Biochemist: This site on a bacterial FkbM methyltransferase domain-containing protein mixes greasy side chains with polar strand backbone. How does a nanobody satisfy both?

Target: MRAPTSHIQGMFGVTLDDLCGRWGFPYPNYIKIDVDGIEIPILKAATSVLKHPNLQSVIVELGTDAEQQAASDIMQQAGLKLKTKTTRNWGETCCLFERNPAA

Starting nanobody: QVQLVESGGGSVQAGGSLRLSCAASGVLSIFNTLGWFRQAPGKQREFVAAIDVRDGNTYYADSVKGRFTITRDNAKNTMYLQMDSLKPEDTAVYYCNAMLIIIRGLEIYYWGQGTQVTVSS

Co-folded model of the target and the binder:
Amino acid sequence: MRAPTSHIQGMFGVTLDDLCGRWGFPYPNYIKIDVDGIEIPILKAATSVLKHPNLQSVIVELGTDAEQQAASDIMQQAGLKLKTKTTRNWGETCCLFERNPAA
Amino acid sequence: QVQLVESGGGSVQAGGSLRLSCAASGVLSIFNTLGWFRQAPGKQREFVAAIDVRDGNTYYADSVKGRFTITRDNAKNTMYLQMDSLKPEDTAVYYCNAMLIIIRGLEIYYWGQGTQVTVSS
């Protein structure tokens, strides 16, 4: 179920931070993550994208409490707060994180 | 860098027409989907129309089908929304949108700043 031990190497090619930083793509306004078991590695490789003020929200589907806590920790460090949490009948949890309004 | 800029909004009487444009500073052909969304005061942003960049297929919300037409001009790197038979309920801020799939299940989205469309009775 979860990704192999090669988190960053398993994403060989372009991370979100590489896409925007190295390849010059504009920083996105919204990200949707519904992948099979590599959500946390994706988030860990997206530090600059997650902190960028263009990014207003992220929705991510997570399976375990450990994944939900890890995602929340990453998002909090980036200035995003959990807004909505919806658990499906088969155990998947959809977490919506939104940018805090500028203090 | 890709920037999306809408234009062509304004005020019209019911039954009138408007043509919205979405110009991009980058190459639109890199995206998977281009489209239009709208947001009326006090409502959530809703889908209006989209075009699949690869095959050119178009998709419309039921509320606009038959009245709105999305097109793309690759040479001008511009997307259009032709809006005919406008109704007061079409009043909203219209946003052009681009979506890129990085891998299956990872999608990133870009929005323009929006252009106001107002339709009077």

Structural biologist: Its CDR3 pairs with the target's backbone at Asn29, Tyr30, Lys32 and Asp34 while laying side chains on nearby hydrophobic patches. Every structure and binding outcome here is computed, not measured. Numbering runs sequentially along each chain, without an antibody scheme.

Biochemist: With that nanobody as the baseline, what about arginine in place of Leu106 and histidine in place of Tyr110?

Structural biologist: Predicted affinity falls sharply, and no reliable pose emerges. Leu106 rests against target Ile33 and Ile42, probably a poor home for a charge, and Tyr110 covers target Pro26 and Pro28.

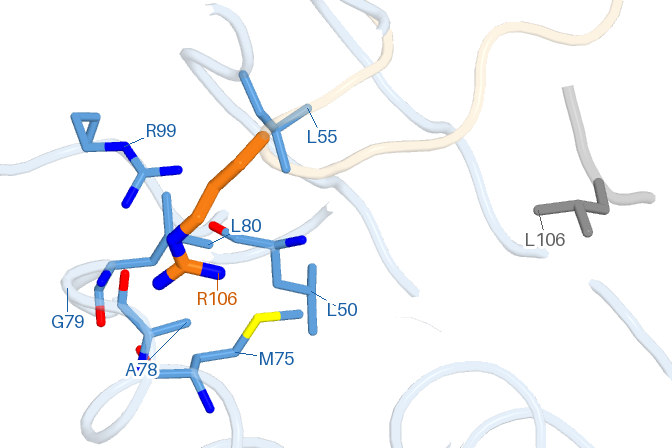
Arginine in place of Leu106, overlaid on the baseline pose near target Leu50, Leu55 and Met75, with old side chains gray, new ones orange and target residues blue. Only one of the repeated predictions is pictured each time, with dashes for its possible hydrogen bonds; the text follows the consensus of the predictions, so the two can differ.

Biochemist: Tryptophan in place of Ile102, asparagine in place of both Gly105 and Tyr109, and arginine in place of Tyr110?

Structural biologist: This candidate ranks far lower and cannot be placed confidently. Losing the rings that meet target Tyr30, Pro26 and Pro28 is one plausible cause.

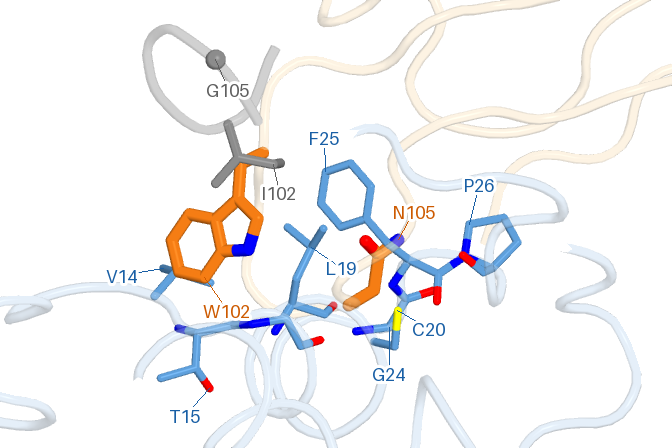
Asparagine in place of Gly105 and tryptophan in place of Ile102, overlaid on the baseline pose near target Val14, Leu16 and Leu19.

Biochemist: Valine in place of Ile103, with phenylalanine in place of Tyr110?

Structural biologist: The pair is predicted to weaken binding. The shorter valine loses target Val35. Phenylalanine keeps both prolines and adds target Tyr27, but lacks the hydroxyl to hydrogen-bond with the backbone of Pro26.

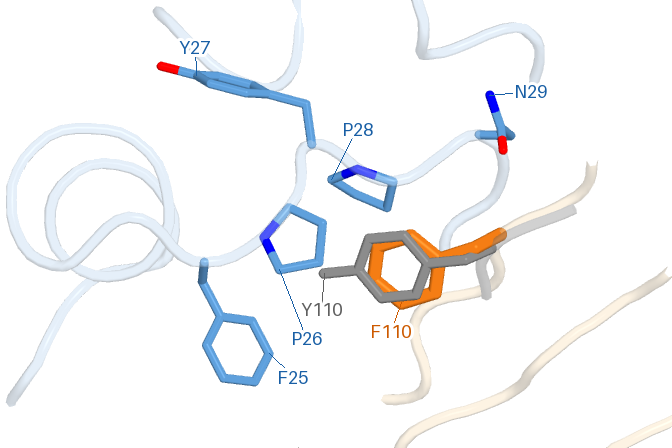
Phenylalanine in place of Tyr110, beside target Pro26, Tyr27 and Pro28.

Biochemist: Asparagine in place of both Gly105 and Ile108, aspartate in place of Leu106, and phenylalanine in place of Tyr109?

Structural biologist: It scores far below the baseline, with its pose unresolved. Ile108 normally contacts target Pro28 and Ile31, so polar groups here and at 106 probably strip away much of the hydrophobic grip.

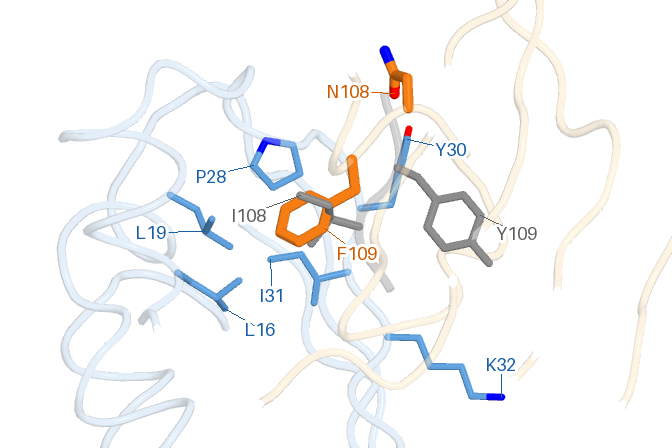
Phenylalanine in place of Tyr109 and asparagine in place of Ile108, with target Pro28, Tyr30 and Ile31.

Biochemist: Aspartate in place of Gly105 and serine in place of Tyr109?

Structural biologist: These are predicted to diminish binding greatly, leaving no dependable pose. Gly105 bonds to the backbone of target Asp34, where another acid may be repelled, and serine cannot cover target Tyr30 as a ring does.

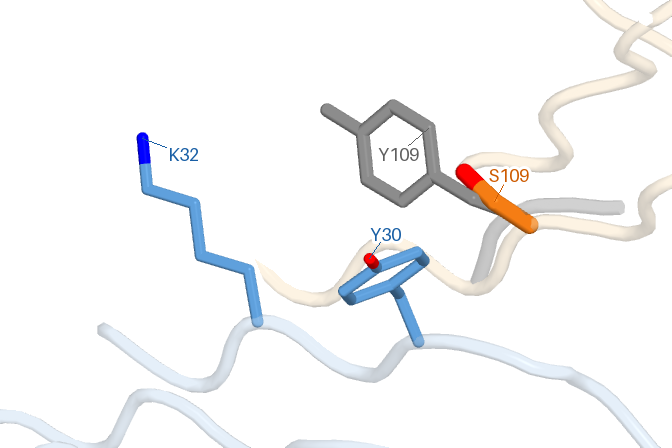
Serine in place of Tyr109, near target Tyr30 and Lys32.

Biochemist: Glutamine in place of Glu107, serine in place of both Ile108 and Tyr110, and asparagine in place of Tyr109?

Structural biologist: Predicted affinity falls steeply, and the placement is uncertain. This stretch follows the target from Pro26 to Lys32. Its backbone could still pair in principle, which suggests that pairing needs side-chain support.

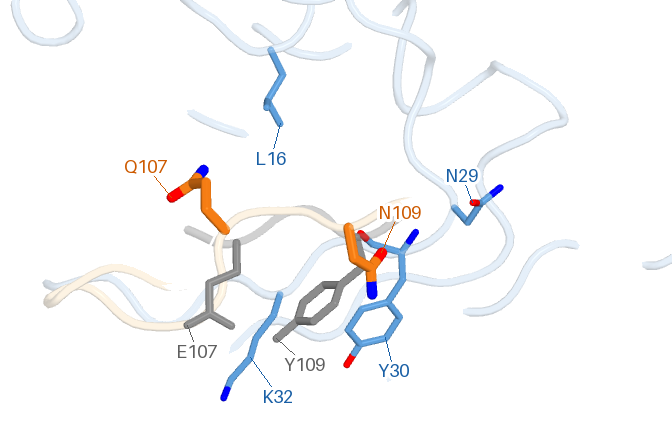
Glutamine in place of Glu107 and asparagine in place of Tyr109, overlaid on the baseline pose near target Asn29, Tyr30 and Lys32.

Biochemist: Aspartate in place of Asn32, valine in place of Ile102, arginine in place of Ile103, and phenylalanine in place of Tyr109?

Structural biologist: Predicted affinity rises, and all four enter the baseline. Position 32 in CDR1, previously without a steady partner, forms a salt bridge with target Arg2. Phe109 preserves the backbone bonds and the contact with target Tyr30, so the hydroxyl seems dispensable. Val102 stays peripheral, and Arg103 trades target Val35 for glancing contact with Gly13 and Ile38. The salt bridge may help, but no mutation is isolated.

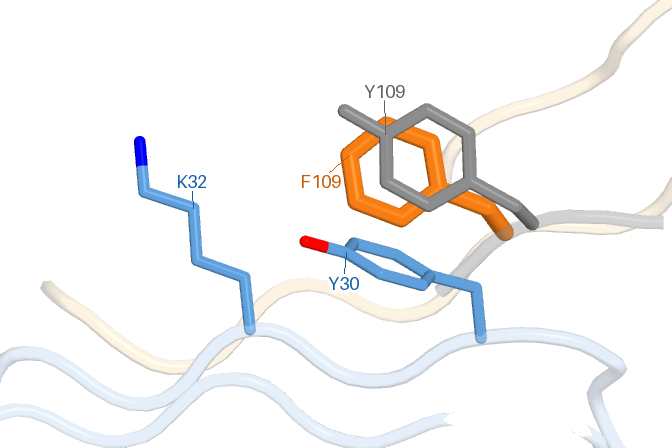
Phenylalanine in place of Tyr109, beside target Tyr30 and Lys32.

Biochemist: Glycine in place of Asp32, phenylalanine in place of Leu100, threonine in place of Glu107, and histidine in place of Tyr110?

Structural biologist: The candidate ranks far lower, without a trustworthy pose. It gives up the salt bridge and disturbs both Leu100's fit against target Ile8 and Phe25 and Tyr110's against the prolines.

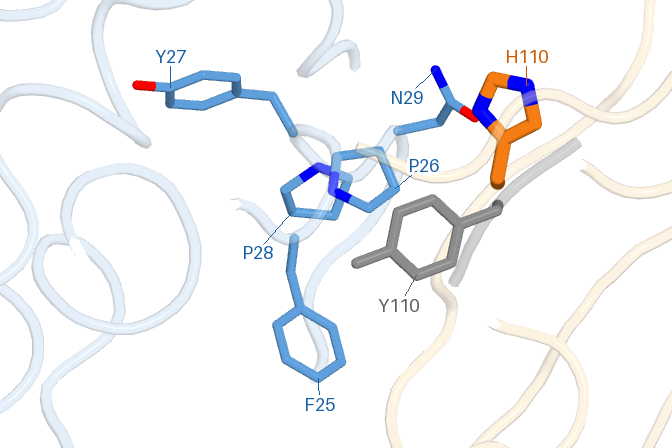
Histidine in place of Tyr110, overlaid on the baseline pose near target Pro26, Tyr27 and Pro28.

Biochemist: Leucine in place of Ile108 and valine in place of Tyr110?

Structural biologist: That scores below the baseline. The pose shifts, and leucine adds target Leu16 to its contacts. Valine retains only target Pro26, losing Tyr27, Pro28 and the hydrogen bond, which may outweigh that gain.

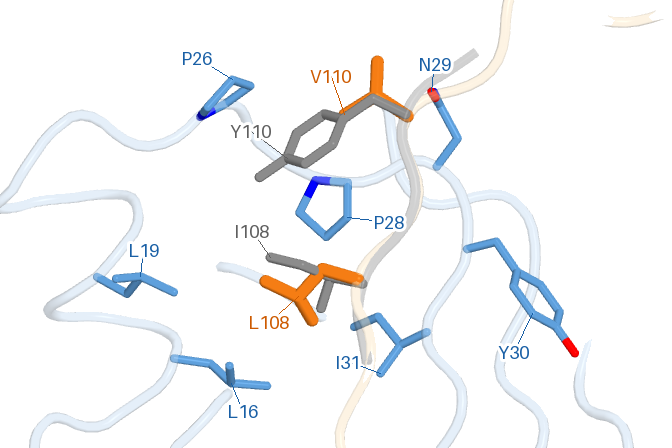
Leucine in place of Ile108 and valine in place of Tyr110, with target Leu16, Pro26, Pro28 and Ile31.

Biochemist: Glycine in place of Ser29, tyrosine in place of both Arg54 and Arg103, and aspartate in place of Tyr110?

Structural biologist: Together they are predicted to weaken binding severely. In a shifted pose, position 54 in CDR2 no longer brings a like charge near target Arg2, and Tyr103 meets target Phe12 and Ile42. But Asp110 merely brushes the proline loop, a likely liability.

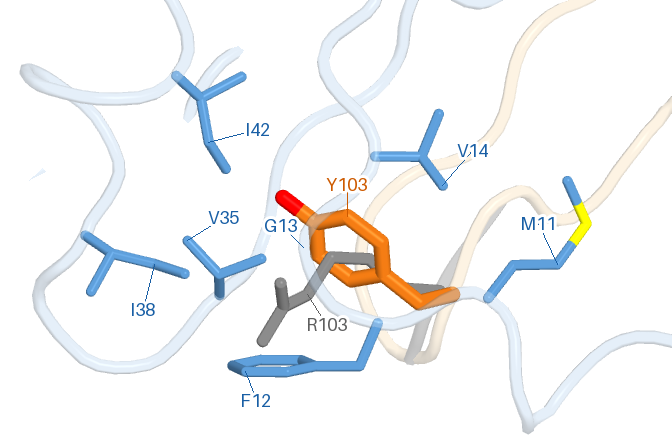
Tyrosine in place of Arg103, among target Phe12, Ile38 and Ile42.

Biochemist: Tryptophan in place of Asp32, phenylalanine in place of Val102, leucine in place of Ile108, and valine in place of Tyr110?

Structural biologist: Predicted affinity falls a long way, further than with the last two mutations alone. Phe102 settles against target Val14, Thr15, Leu16 and Leu19, but Trp32 loses the salt bridge to Arg2. Either could explain the extra drop.

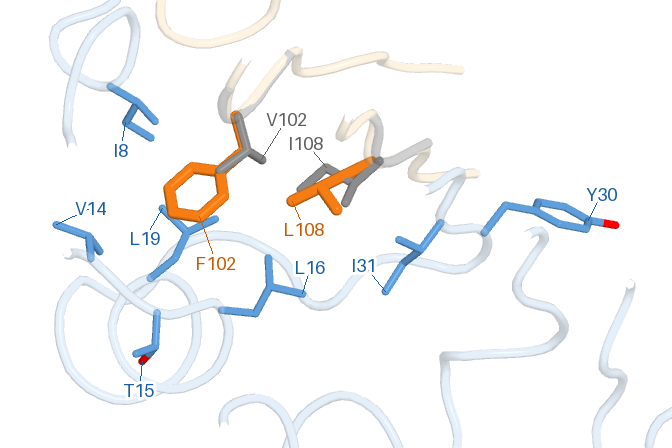
Phenylalanine in place of Val102 and leucine in place of Ile108, with target Val14, Leu16, Leu19 and Ile31.

Biochemist: Tyrosine in place of Phe31 and arginine in place of Thr33?

Structural biologist: This CDR1 pair is predicted to boost binding, and both join the baseline. Neither old residue has a lasting target contact; Tyr31 only grazes target Pro26, and Arg33 finds no regular partner. The contacts don't explain the gain.

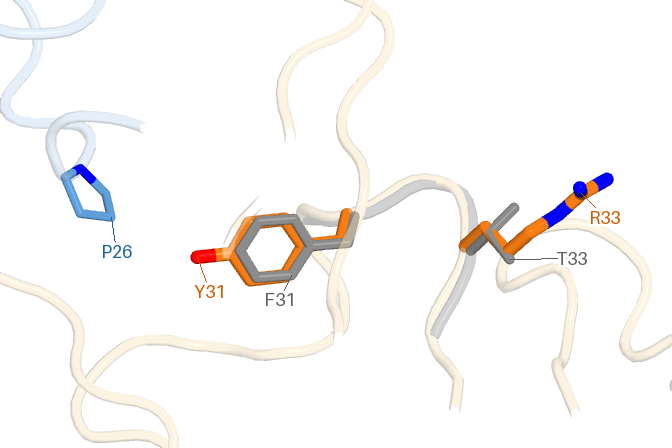
Tyrosine in place of Phe31 and arginine in place of Thr33, with target Pro26.

Biochemist: Methionine in place of Tyr31, glutamine in place of Val102, tyrosine in place of Leu106, and lysine in place of Ile108?

Structural biologist: It ranks far lower, and no convincing pose remains. Lysine would bring a charge to target Pro28 and Ile31, and tyrosine may crowd Leu106's niche among target Leu16, Ile33 and Ile42.

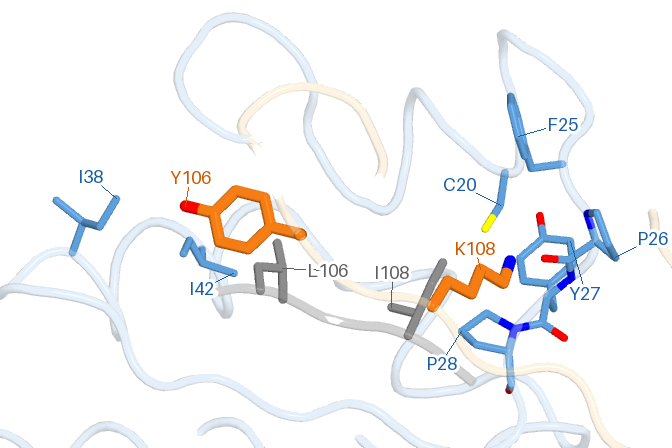
Tyrosine in place of Leu106 and lysine in place of Ile108, overlaid on the baseline pose near target Phe25, Pro28 and Ile42.

Biochemist: Phenylalanine in place of Leu106 and valine in place of Ile108?

Structural biologist: Predicted affinity falls. Both keep their partners, and Phe106 adds target Ile31, so lost contacts don't account for it. Shape may matter as well as hydrophobicity.

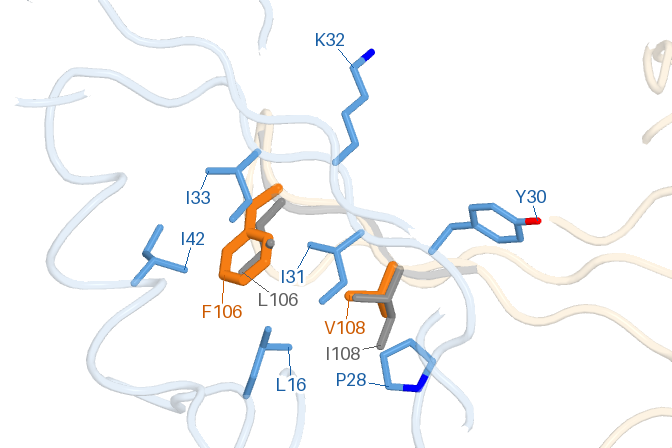
Phenylalanine in place of Leu106 and valine in place of Ile108, with target Pro28, Ile31, Ile33 and Ile42.

Biochemist: Phenylalanine in place of Tyr31, isoleucine in place of both Val102 and Arg103, and tyrosine in place of Phe109?

Structural biologist: These reversions score below the baseline. Ile103 regains target Val35 and Tyr109 keeps the strand contacts, while positions 31 and 102 lose some light ones. Since Asp32 and Arg33 remain, at least one reverted position evidently contributes.

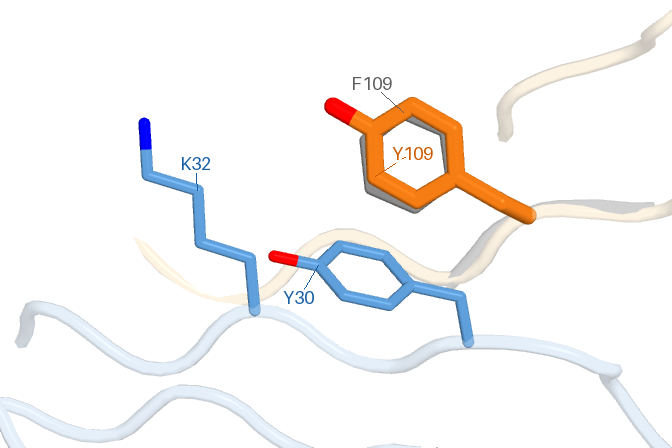
Tyrosine in place of Phe109, beside target Tyr30 and Lys32.

Biochemist: Tyrosine in place of Gly105 and histidine in place of Phe109?

Structural biologist: They are predicted to diminish binding markedly. The backbone bonds survive, and Tyr105 even leans on target Asp34 and Val35. Perhaps the loop needs glycine's flexibility, or the more polar histidine suits target Tyr30 poorly.

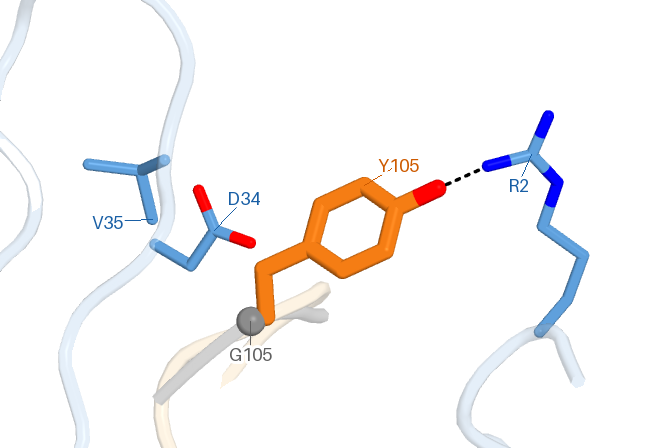
Tyrosine in place of Gly105, near target Arg2, Asp34 and Val35.

Biochemist: Tyrosine in place of Ile101 and isoleucine in place of Phe109?

Structural biologist: The candidate ranks far lower. Position 101 loses only a faint contact with target Gln9, and Ile109 keeps the backbone bonds and still meets target Tyr30. A flat ring may fit there better, though the contacts don't settle it.

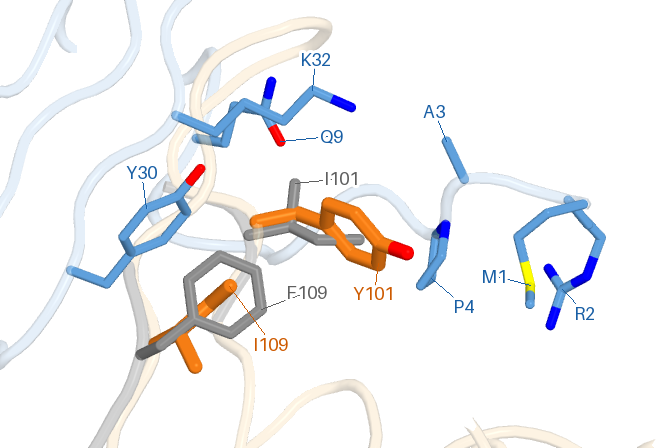
Isoleucine in place of Phe109 and tyrosine in place of Ile101, with target Gln9, Tyr30 and Lys32.

Biochemist: Which design comes out best overall?

Structural biologist: The baseline carrying Tyr31, Asp32, Arg33, Val102, Arg103 and Phe109. It ranks far higher than the start, with a moderately confident predicted interface.

Final nanobody: QVQLVESGGGSVQAGGSLRLSCAASGVLSIYDRLGWFRQAPGKQREFVAAIDVRDGNTYYADSVKGRFTITRDNAKNTMYLQMDSLKPEDTAVYYCNAMLIVRRGLEIFYWGQGTQVTVSS

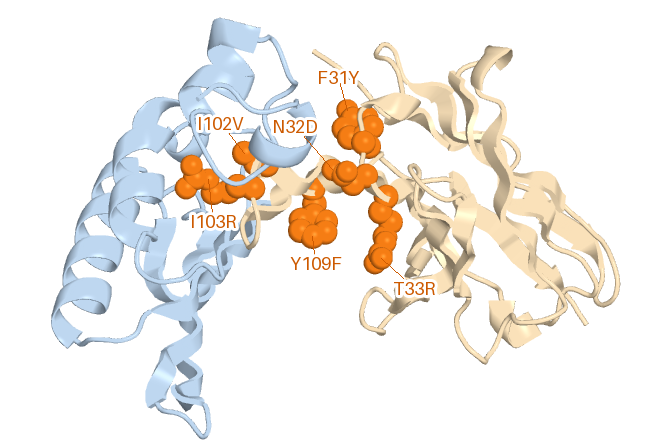
The whole final complex, with the target pale blue, the binder pale orange and side chains that differ from the start as orange spheres.

Biochemist: So what does this target want?

Structural biologist: The predictions favor backbone pairing through binder positions 105, 107, 109 and 111, supported by well-fitted hydrophobic side chains. That means Leu106 against target Leu16, Ile33 and Ile42, Ile108 against Pro28 and Ile31, and Ile30 and Leu100 against Phe25. They favor glycine at 105, phenylalanine or tyrosine at 109 beside target Tyr30, and tyrosine at 110 to cover the proline loop and bond to its backbone. An acid at 32 may help, although its salt bridge is not among the final design's main contacts.

Since mutations always come in groups, these preferences are inferences. The predictions argue against charged or small polar residues at 106 and 108 through 110, and against adding bulk merely to gain contacts.